# A nanobody against a helical face of a Streptomyces ParB-domain protein

A surface rich in charged side chains is hard to grip, because water already solvates it well and a binder must replace the hydrogen bonds it displaces. The site considered here, on a ParB N-terminal domain-containing protein from Streptomyces, poses this problem: its helices and adjoining loops mix acidic and basic residues with only scattered nonpolar ones. All structures and changes in binding described here are computed estimates, and none has been checked by experiment.

Target sequence: MTGMPYQGRLSTGLFNDRQIRAKEFNRWDQCHSAFTRGKRREIVDGYKAEITKRGGPKQPIWLDVDDATGHVYIGDGHHRAVALMELGVTEFAFHWRSCAKGGWFTMPPLERETFPFHLLSL

Starting nanobody: QVQLQESGGGLVQAGGSLRLSCAVSGITFSSYSLYWYRQAPGKQRELVAIILINGSTIYADSAKGRFTISRDNTKNTVYLQMDNLKPEDTAVYYCNAQNAIGIYWGQGTQVTVSS

This is the structural model for those sequences.
Amino acid sequence: MTGMPYQGRLSTGLFNDRQIRAKEFNRWDQCHSAFTRGKRREIVDGYKAEITKRGGPKQPIWLDVDDATGHVYIGDGHHRAVALMELGVTEFAFHWRSCAKGGWFTMPPLERETFPFHLLSL
Amino acid sequence: QVQLQESGGGLVQAGGSLRLSCAVSGITFSSYSLYWYRQAPGKQRELVAIILINGSTIYADSAKGRFTISRDNTKNTVYLQMDNLKPEDTAVYYCNAQNAIGIYWGQGTQVTVSS
């Protein structure tokens, strides 16, 4: 064991306002709209090129689980998520952490703890 | 071979409407996200609208409320309905298809909006 975080795979279809939510934005439609121009668009296009060339992103997406609500958010990887969705990639690799609302982590490190998949049930 | 053929461009008075179509062959159309870009003379090509594989739509600020992207997977065709057209919408409009496998461009169709 090398102290690496748990890594799982999930469907990109879970990127929606009821399952895996955007943390930087209130809703996914706001996230997509914000990423249509400027520097954010360049970053998305860069990830699309990376994903096409390599068969996937270099780094897994980080998911944050809010301990108080059980809600699941993108903690790091909004541009990668948008790139995956625009390319129609069906699955993504991820790490995760529990956190309080407001961004601090409550259970570091999470190297061996599996993701609480039941939180994504509708 | 992959072909994207735009049609429906032309000359229209300000306030008018046009519907662009892009017929696509040589790919599995339903596995691609579809895009409209435009390029005005002397300007960089800019994104106008996206329709994702799942049918969700995304618009640039310049298009919101006036333009509607749609797709018909049975006809392998993506559309751009453009309403309340303004002279600043004058550009060559390009269809584009993208997924993890490939990115393909149409040849463009001219839209000219007179005042």

Numbering runs sequentially along each chain and follows no antibody scheme. In the starting model, the binder's CDR1 and CDR2 gather around target E86, CDR3 reaches target K48 and L87, and the framework lies against target T36 and R41. Every substitution is in the binder. Each mutant is built on, and compared with, the best design so far, called the reference.

## The CDR2 region

T57→P replaces a threonine that has no lasting contact with the target. Predicted affinity rises, and the mutant becomes the reference. Proline makes no lasting contact either, so the contacts do not explain the gain; its ring may restrain the backbone in a useful shape.

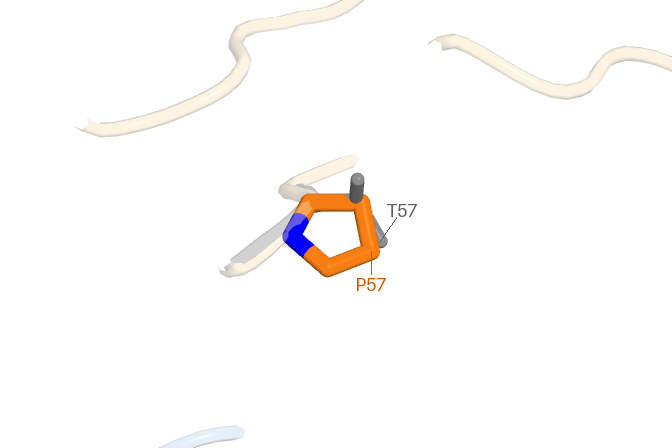
T57→P, with no target residue near enough to draw; close-ups show the old side chain in gray, the new one in orange and target residues in blue. These views use one predicted model apiece and draw its polar contacts as dashes; a bond that most other predictions lack is treated as absent in the text.

I50→M and L52→V together alter side chains that rest against target E86. The mutant scores far below the reference, and no reliable binding orientation emerges. Lengthening one side chain while shortening the other may spoil the fit around the glutamate, though neither can be blamed individually.

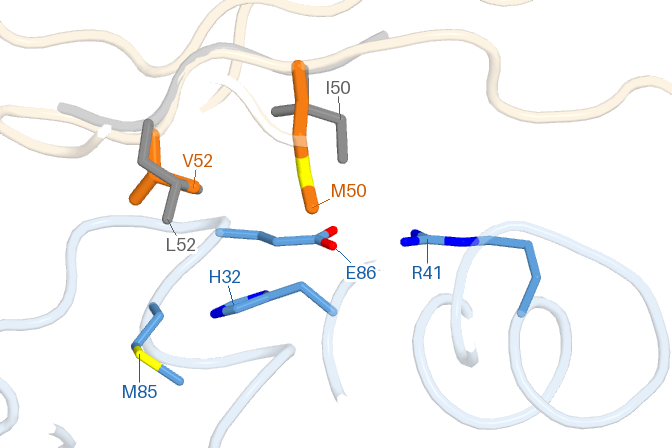
I50→M and L52→V beside target H32, R41, M85 and E86.

L52→Y enlarges the leucine beside target E86, while A100→T changes a CDR3 residue whose backbone hydrogen-bonds to that of target L87. Predicted affinity falls sharply, and the complex is too uncertain to read contacts from. The aromatic ring could crowd the interface, or threonine's branch could disturb the backbone pairing.

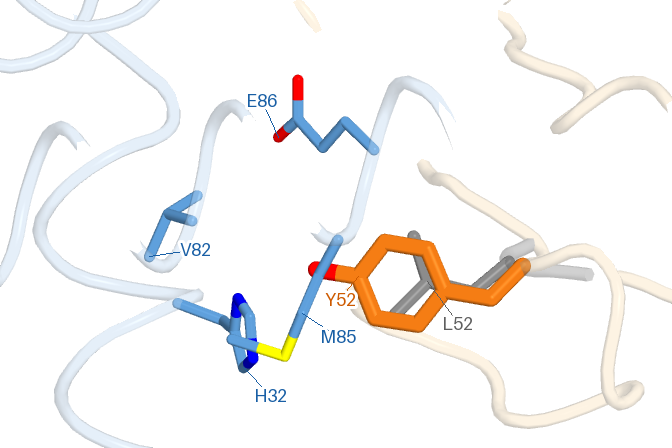
L52→Y near target H32, V82, M85 and E86.

I50→T, made alone, puts a smaller, polar residue in place of the isoleucine lying against target E86. This is expected to hurt badly. Without a dependable model the cause is unclear, but threonine may bring a hydroxyl into a sheltered space that offers it no partner.

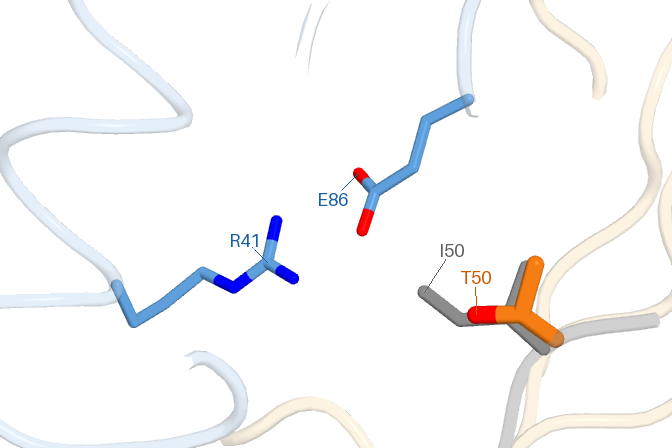
I50→T with target R41 and E86.

## CDR3 and CDR1 around target K48, E86 and L87

Q98→A removes a glutamine that hydrogen-bonds to target K48, and A100→N adds an amide at the position paired with the backbone of target L87. Predicted affinity rises substantially, and both substitutions enter the reference. Binder A98 only grazes target K48, E86 and L87, while N100 keeps the backbone bond. Binder Y35 now lies against target E86 and hydrogen-bonds to its side chain instead of its backbone, and binder Y37 gains a bond to target D45. Binder I50 and I53 loosen from target E86 and G88, respectively. The pair seems to let the interface resettle, although the credit cannot be divided.

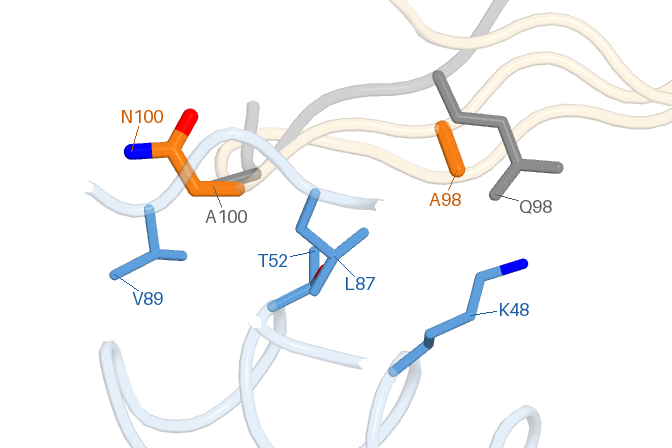
Q98→A and A100→N among target K48, T52, L87 and V89.

I53→L reshapes a CDR2 residue that brushes target E86, L87 and G88, and N100→Y places a ring at the backbone link to target L87. The result scores far below the reference and has no trustworthy binding geometry. Tyrosine may be too bulky here, but the leucine could also contribute.

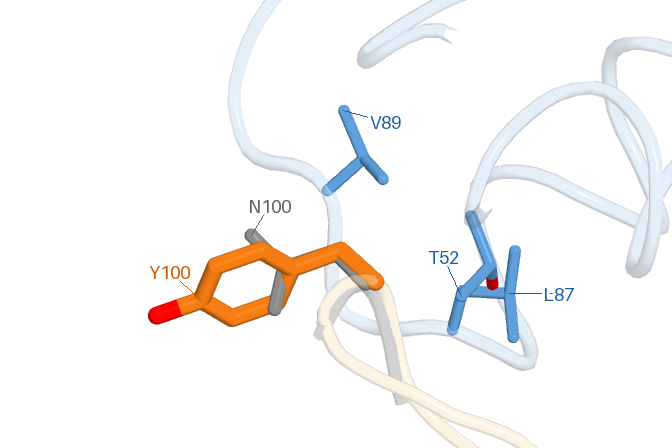
N100→Y, laid onto the earlier design's pose, with target T52, L87 and V89.

Y35→Q removes the ring that rests on target E86 and hydrogen-bonds to both it and target K48. It comes with A98→L, at a position only lightly touching target K48, E86 and L87. A large fall in affinity is predicted, with the nanobody's placement left uncertain. Losing the flat aromatic surface and adding bulk nearby are both plausible causes.

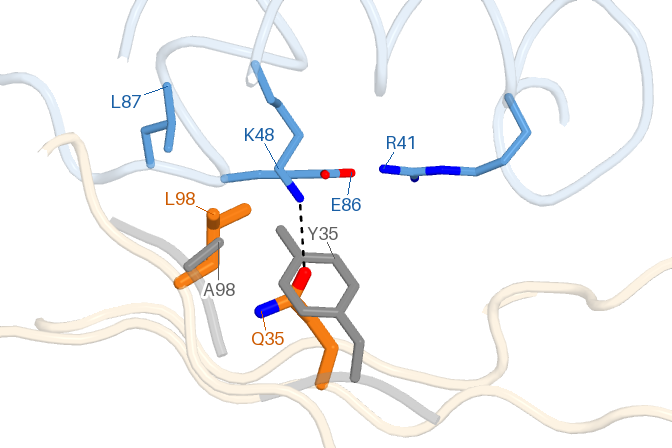
Y35→Q and A98→L facing target R41, K48, E86 and L87.

N99→A and G102→A both lie near target T52, which binder N99 hydrogen-bonds through its backbone and G102 just reaches. Together they are expected to hurt considerably. The backbone bond and the slight touch both persist, so the contacts offer no explanation. Asparagine and glycine adopt turn conformations that alanine disfavors, and the cost may lie within the loop.

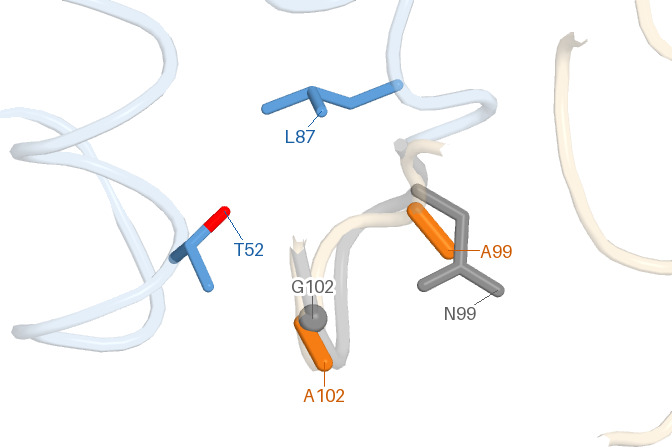
N99→A and G102→A near target T52 and L87.

Y35→F removes only the hydroxyl from the tyrosine that bonds to target K48 and E86. Predicted affinity is essentially unchanged, and the reference keeps tyrosine. Phenylalanine loses those hydrogen bonds but stays against target E86, where binder I50 also regains close contact. The ring therefore appears to matter more than the hydroxyl, whose bonds may do little more than repay the cost of shedding water.

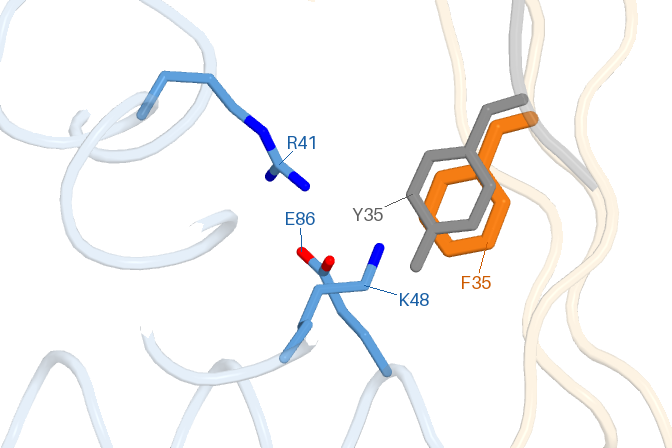
Y35→F with target R41, K48 and E86.

S33→F replaces the binder serine that hydrogen-bonds to the backbone of target E86, and I50→F enlarges a residue now only skimming target R41 and E86. This mutant scores far below the reference, with no convincing complex. Phenylalanine cannot supply the serine's bond, and the added rings probably crowd the same glutamate.

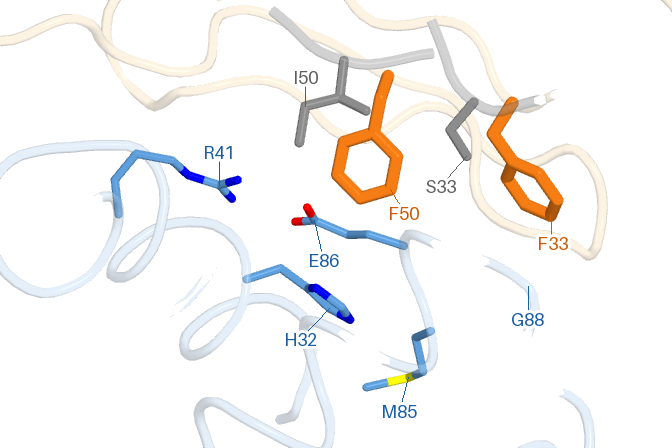
S33→F and I50→F around target H32, R41, M85, E86 and G88.

A98→G strips away the methyl group near target K48, E86 and L87, while N100→T changes the residue paired with the backbone of target L87. Predicted affinity drops steeply, and the orientation becomes unreliable. Glycine may loosen CDR3. Threonine at 100 has now appeared in two poor mutants, which casts suspicion on its branching without isolating it.

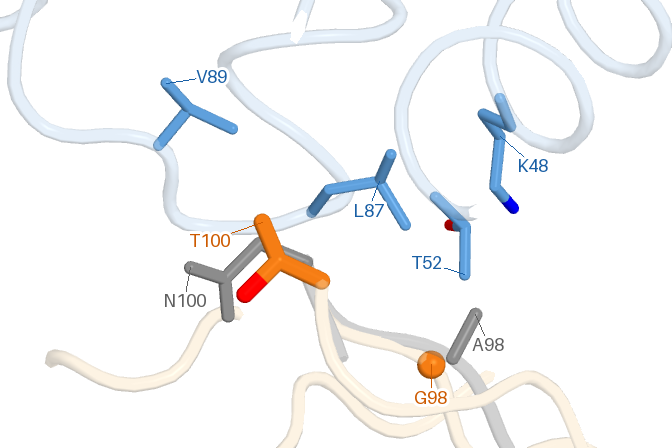
A98→G and N100→T beside target K48, T52, L87 and V89.

## The rim and center of the contact surface

Y59→N shortens a CDR2 residue that lightly meets target T36, and N99→D puts a charge on the residue whose backbone bonds to target T52. The combination is expected to hurt greatly and yields no credible arrangement of the chains. Aspartate may be costly to desolvate, or the tyrosine may support the nanobody's own structure. Both poor mutants altered at 99 lack its amide, but each carries another substitution.

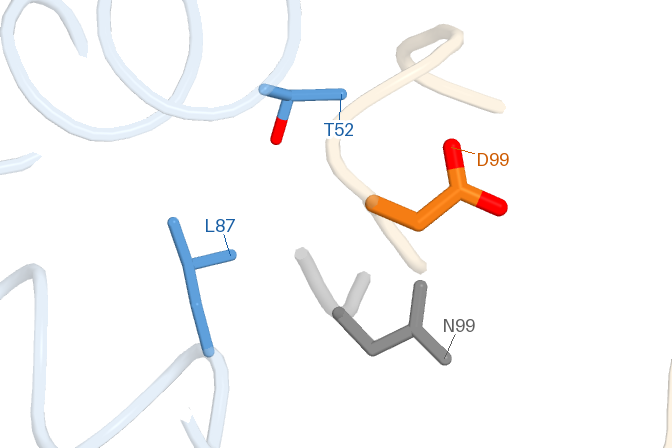
N99→D, laid onto the earlier design's pose, with target T52 and L87.

S33→R exchanges the binder serine bonded to the backbone of target E86 for a long cation, and I103→V trims a CDR3 side chain lying across target K48 and T52. The mutant scores well below the reference, and its contacts cannot be assigned reliably. Like phenylalanine, arginine may be too large for the serine's place, whatever its attraction to glutamate. Reduced nonpolar contact at 103 could add to the loss.

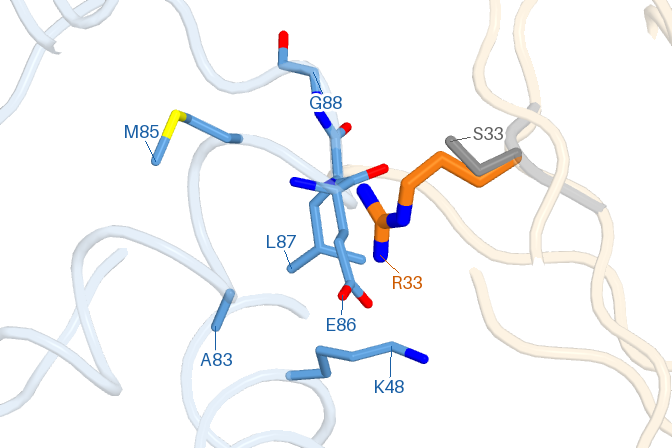
S33→R, laid onto the earlier design's pose, near target K48, M85, E86 and L87.

I50→G deletes the side chain that skims target R41 and E86, and N100→Q lengthens the amide at the link to target L87. Predicted affinity rises, making this mutant the reference. Binder G50 has no persistent target contact, and Q100 preserves the backbone bond. Binder Y35 trades its bonds to the target K48 and E86 side chains for one to the E86 backbone, and binder L52 draws away from E86. In the framework, binder Y37 gains a hydrogen bond to target R41 and Q44 gains one to target E42. Emptying position 50 may let the framework settle closer, which threonine, methionine and phenylalanine might not permit, although those were tested in earlier backgrounds.

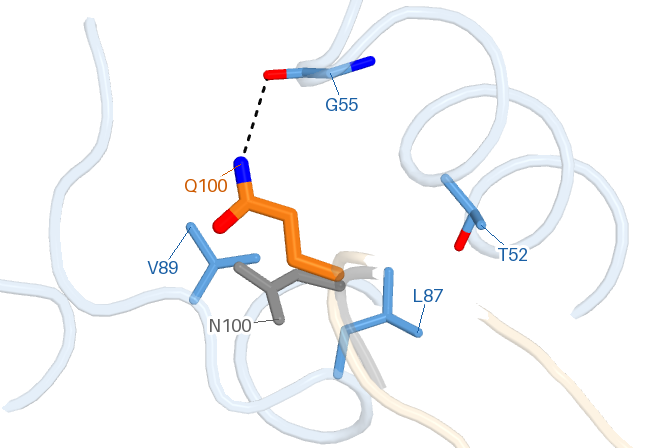
N100→Q with target T52, G55, L87 and V89.

## The CDR3 loop beside target T52

Q100→A cuts back the glutamine whose backbone pairs with target L87. The mutant scores about level with the reference, so glutamine stays. Alanine makes the same backbone bond, suggesting that the amide adds little. This also hints that glycine at 50 drove the preceding gain, though it was never tested alone.

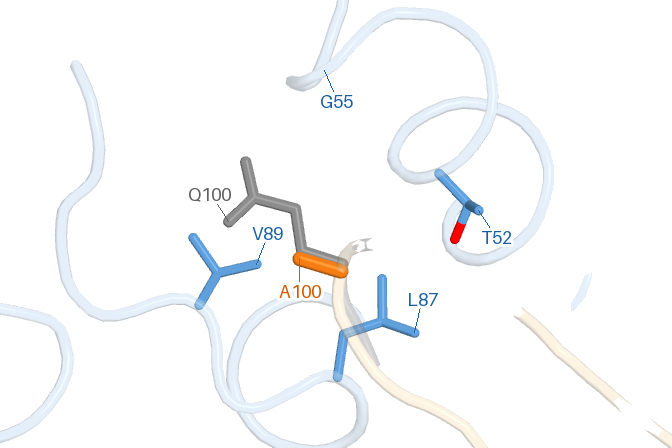
Q100→A with target T52, G55, L87 and V89.

I103→Q makes a polar residue of the isoleucine that now rests on target K48 and L87. Predicted affinity falls, and the substitution is dropped. Glutamine touches target K48, A49, T52 and L87 only faintly, and a new salt bridge between binder R45 and target D45 does not compensate. The leucine and the lysine's hydrocarbon stem probably form a patch better covered by a nonpolar side chain.

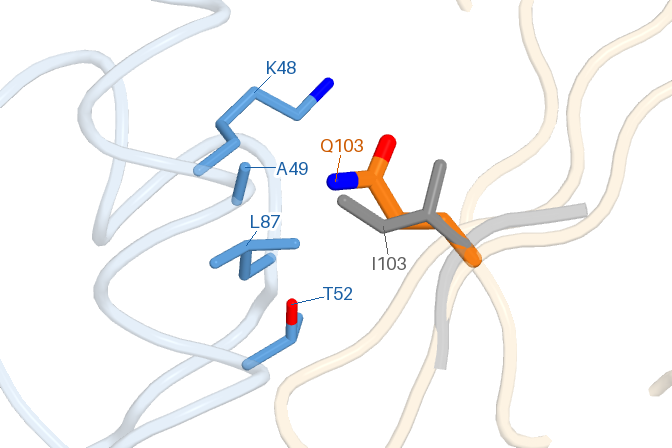
I103→Q against target K48, A49, T52 and L87.

A98→M lengthens the residue just reaching target K48, E86 and L87, while Q100→L makes the partner of the target L87 backbone hydrophobic. The pair scores far below the reference, and the model no longer places the nanobody with confidence. As with leucine at 98, crowding is a reasonable suspicion, but the change at 100 may share the blame.

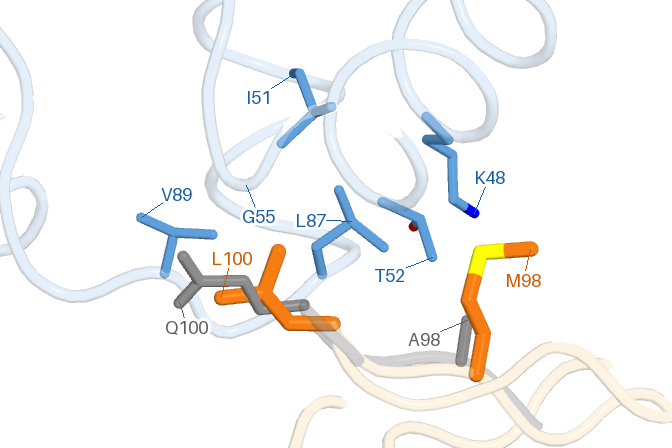
A98→M and Q100→L near target K48, I51, T52, L87 and V89.

I101→M swaps a branched side chain at the fringe of target T52 for a flexible one. No appreciable change in affinity is predicted, and isoleucine is retained. Methionine touches target T52 just as lightly, as expected for a peripheral position.

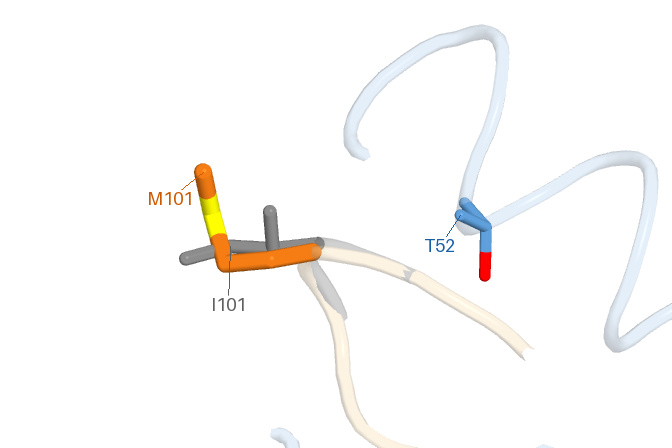
I101→M beside target T52.

## The resulting interface

The best design carries I50→G, T57→P, Q98→A and A100→Q, the last reached by way of asparagine. It scores far above the starting nanobody, and its interface is modeled with confidence.

Final nanobody: QVQLQESGGGLVQAGGSLRLSCAVSGITFSSYSLYWYRQAPGKQRELVAGILINGSPIYADSAKGRFTISRDNTKNTVYLQMDNLKPEDTAVYYCNAANQIGIYWGQGTQVTVSS

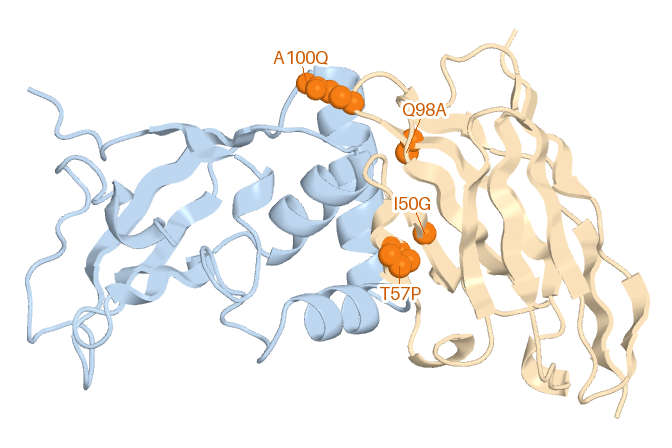
The final complex, with the target in pale blue, the binder in pale orange and side chains that differ from the start as orange spheres.

The predictions favor a binder that engages the target's backbone at E86 and L87. Binder position 33 appears to need a small hydrogen-bonding residue, and 35 an aromatic ring against target E86, with the hydroxyl optional. Position 100 pairs through its backbone with target L87 and accepts alanine, asparagine or glutamine. At 103, nonpolar isoleucine is favored for covering target K48 and L87, whereas 101 tolerates methionine. Glycine at 50, alanine at 98 and proline at 57 accompany the predicted gains while making little or no contact themselves.

The rest of the modeled grip comes from the framework and CDR2, at positions largely untested by substitution. Binder Y37 hydrogen-bonds to target R41 and D45, Q44 to target G38 and E42, and K64 and the Y59 backbone to target S33. Binder L47 pairs with the backbone of target T36 and covers T36 and R41, while binder E46, I58 and A60 rest on target R37, H32 and T36, respectively.

The clearest substitutions to avoid are threonine at 50 and glutamine at 103, each predicted to hurt on its own. Evidence from paired substitutions also argues, less firmly, against bulk at 33, 50 and 98, glycine at 98, threonine, leucine or tyrosine at 100, and changes to binder L52, N99 or G102. Overall, the predictions favor backbone hydrogen bonds and a close, uncrowded fit over additional side-chain bonds to the target's charges.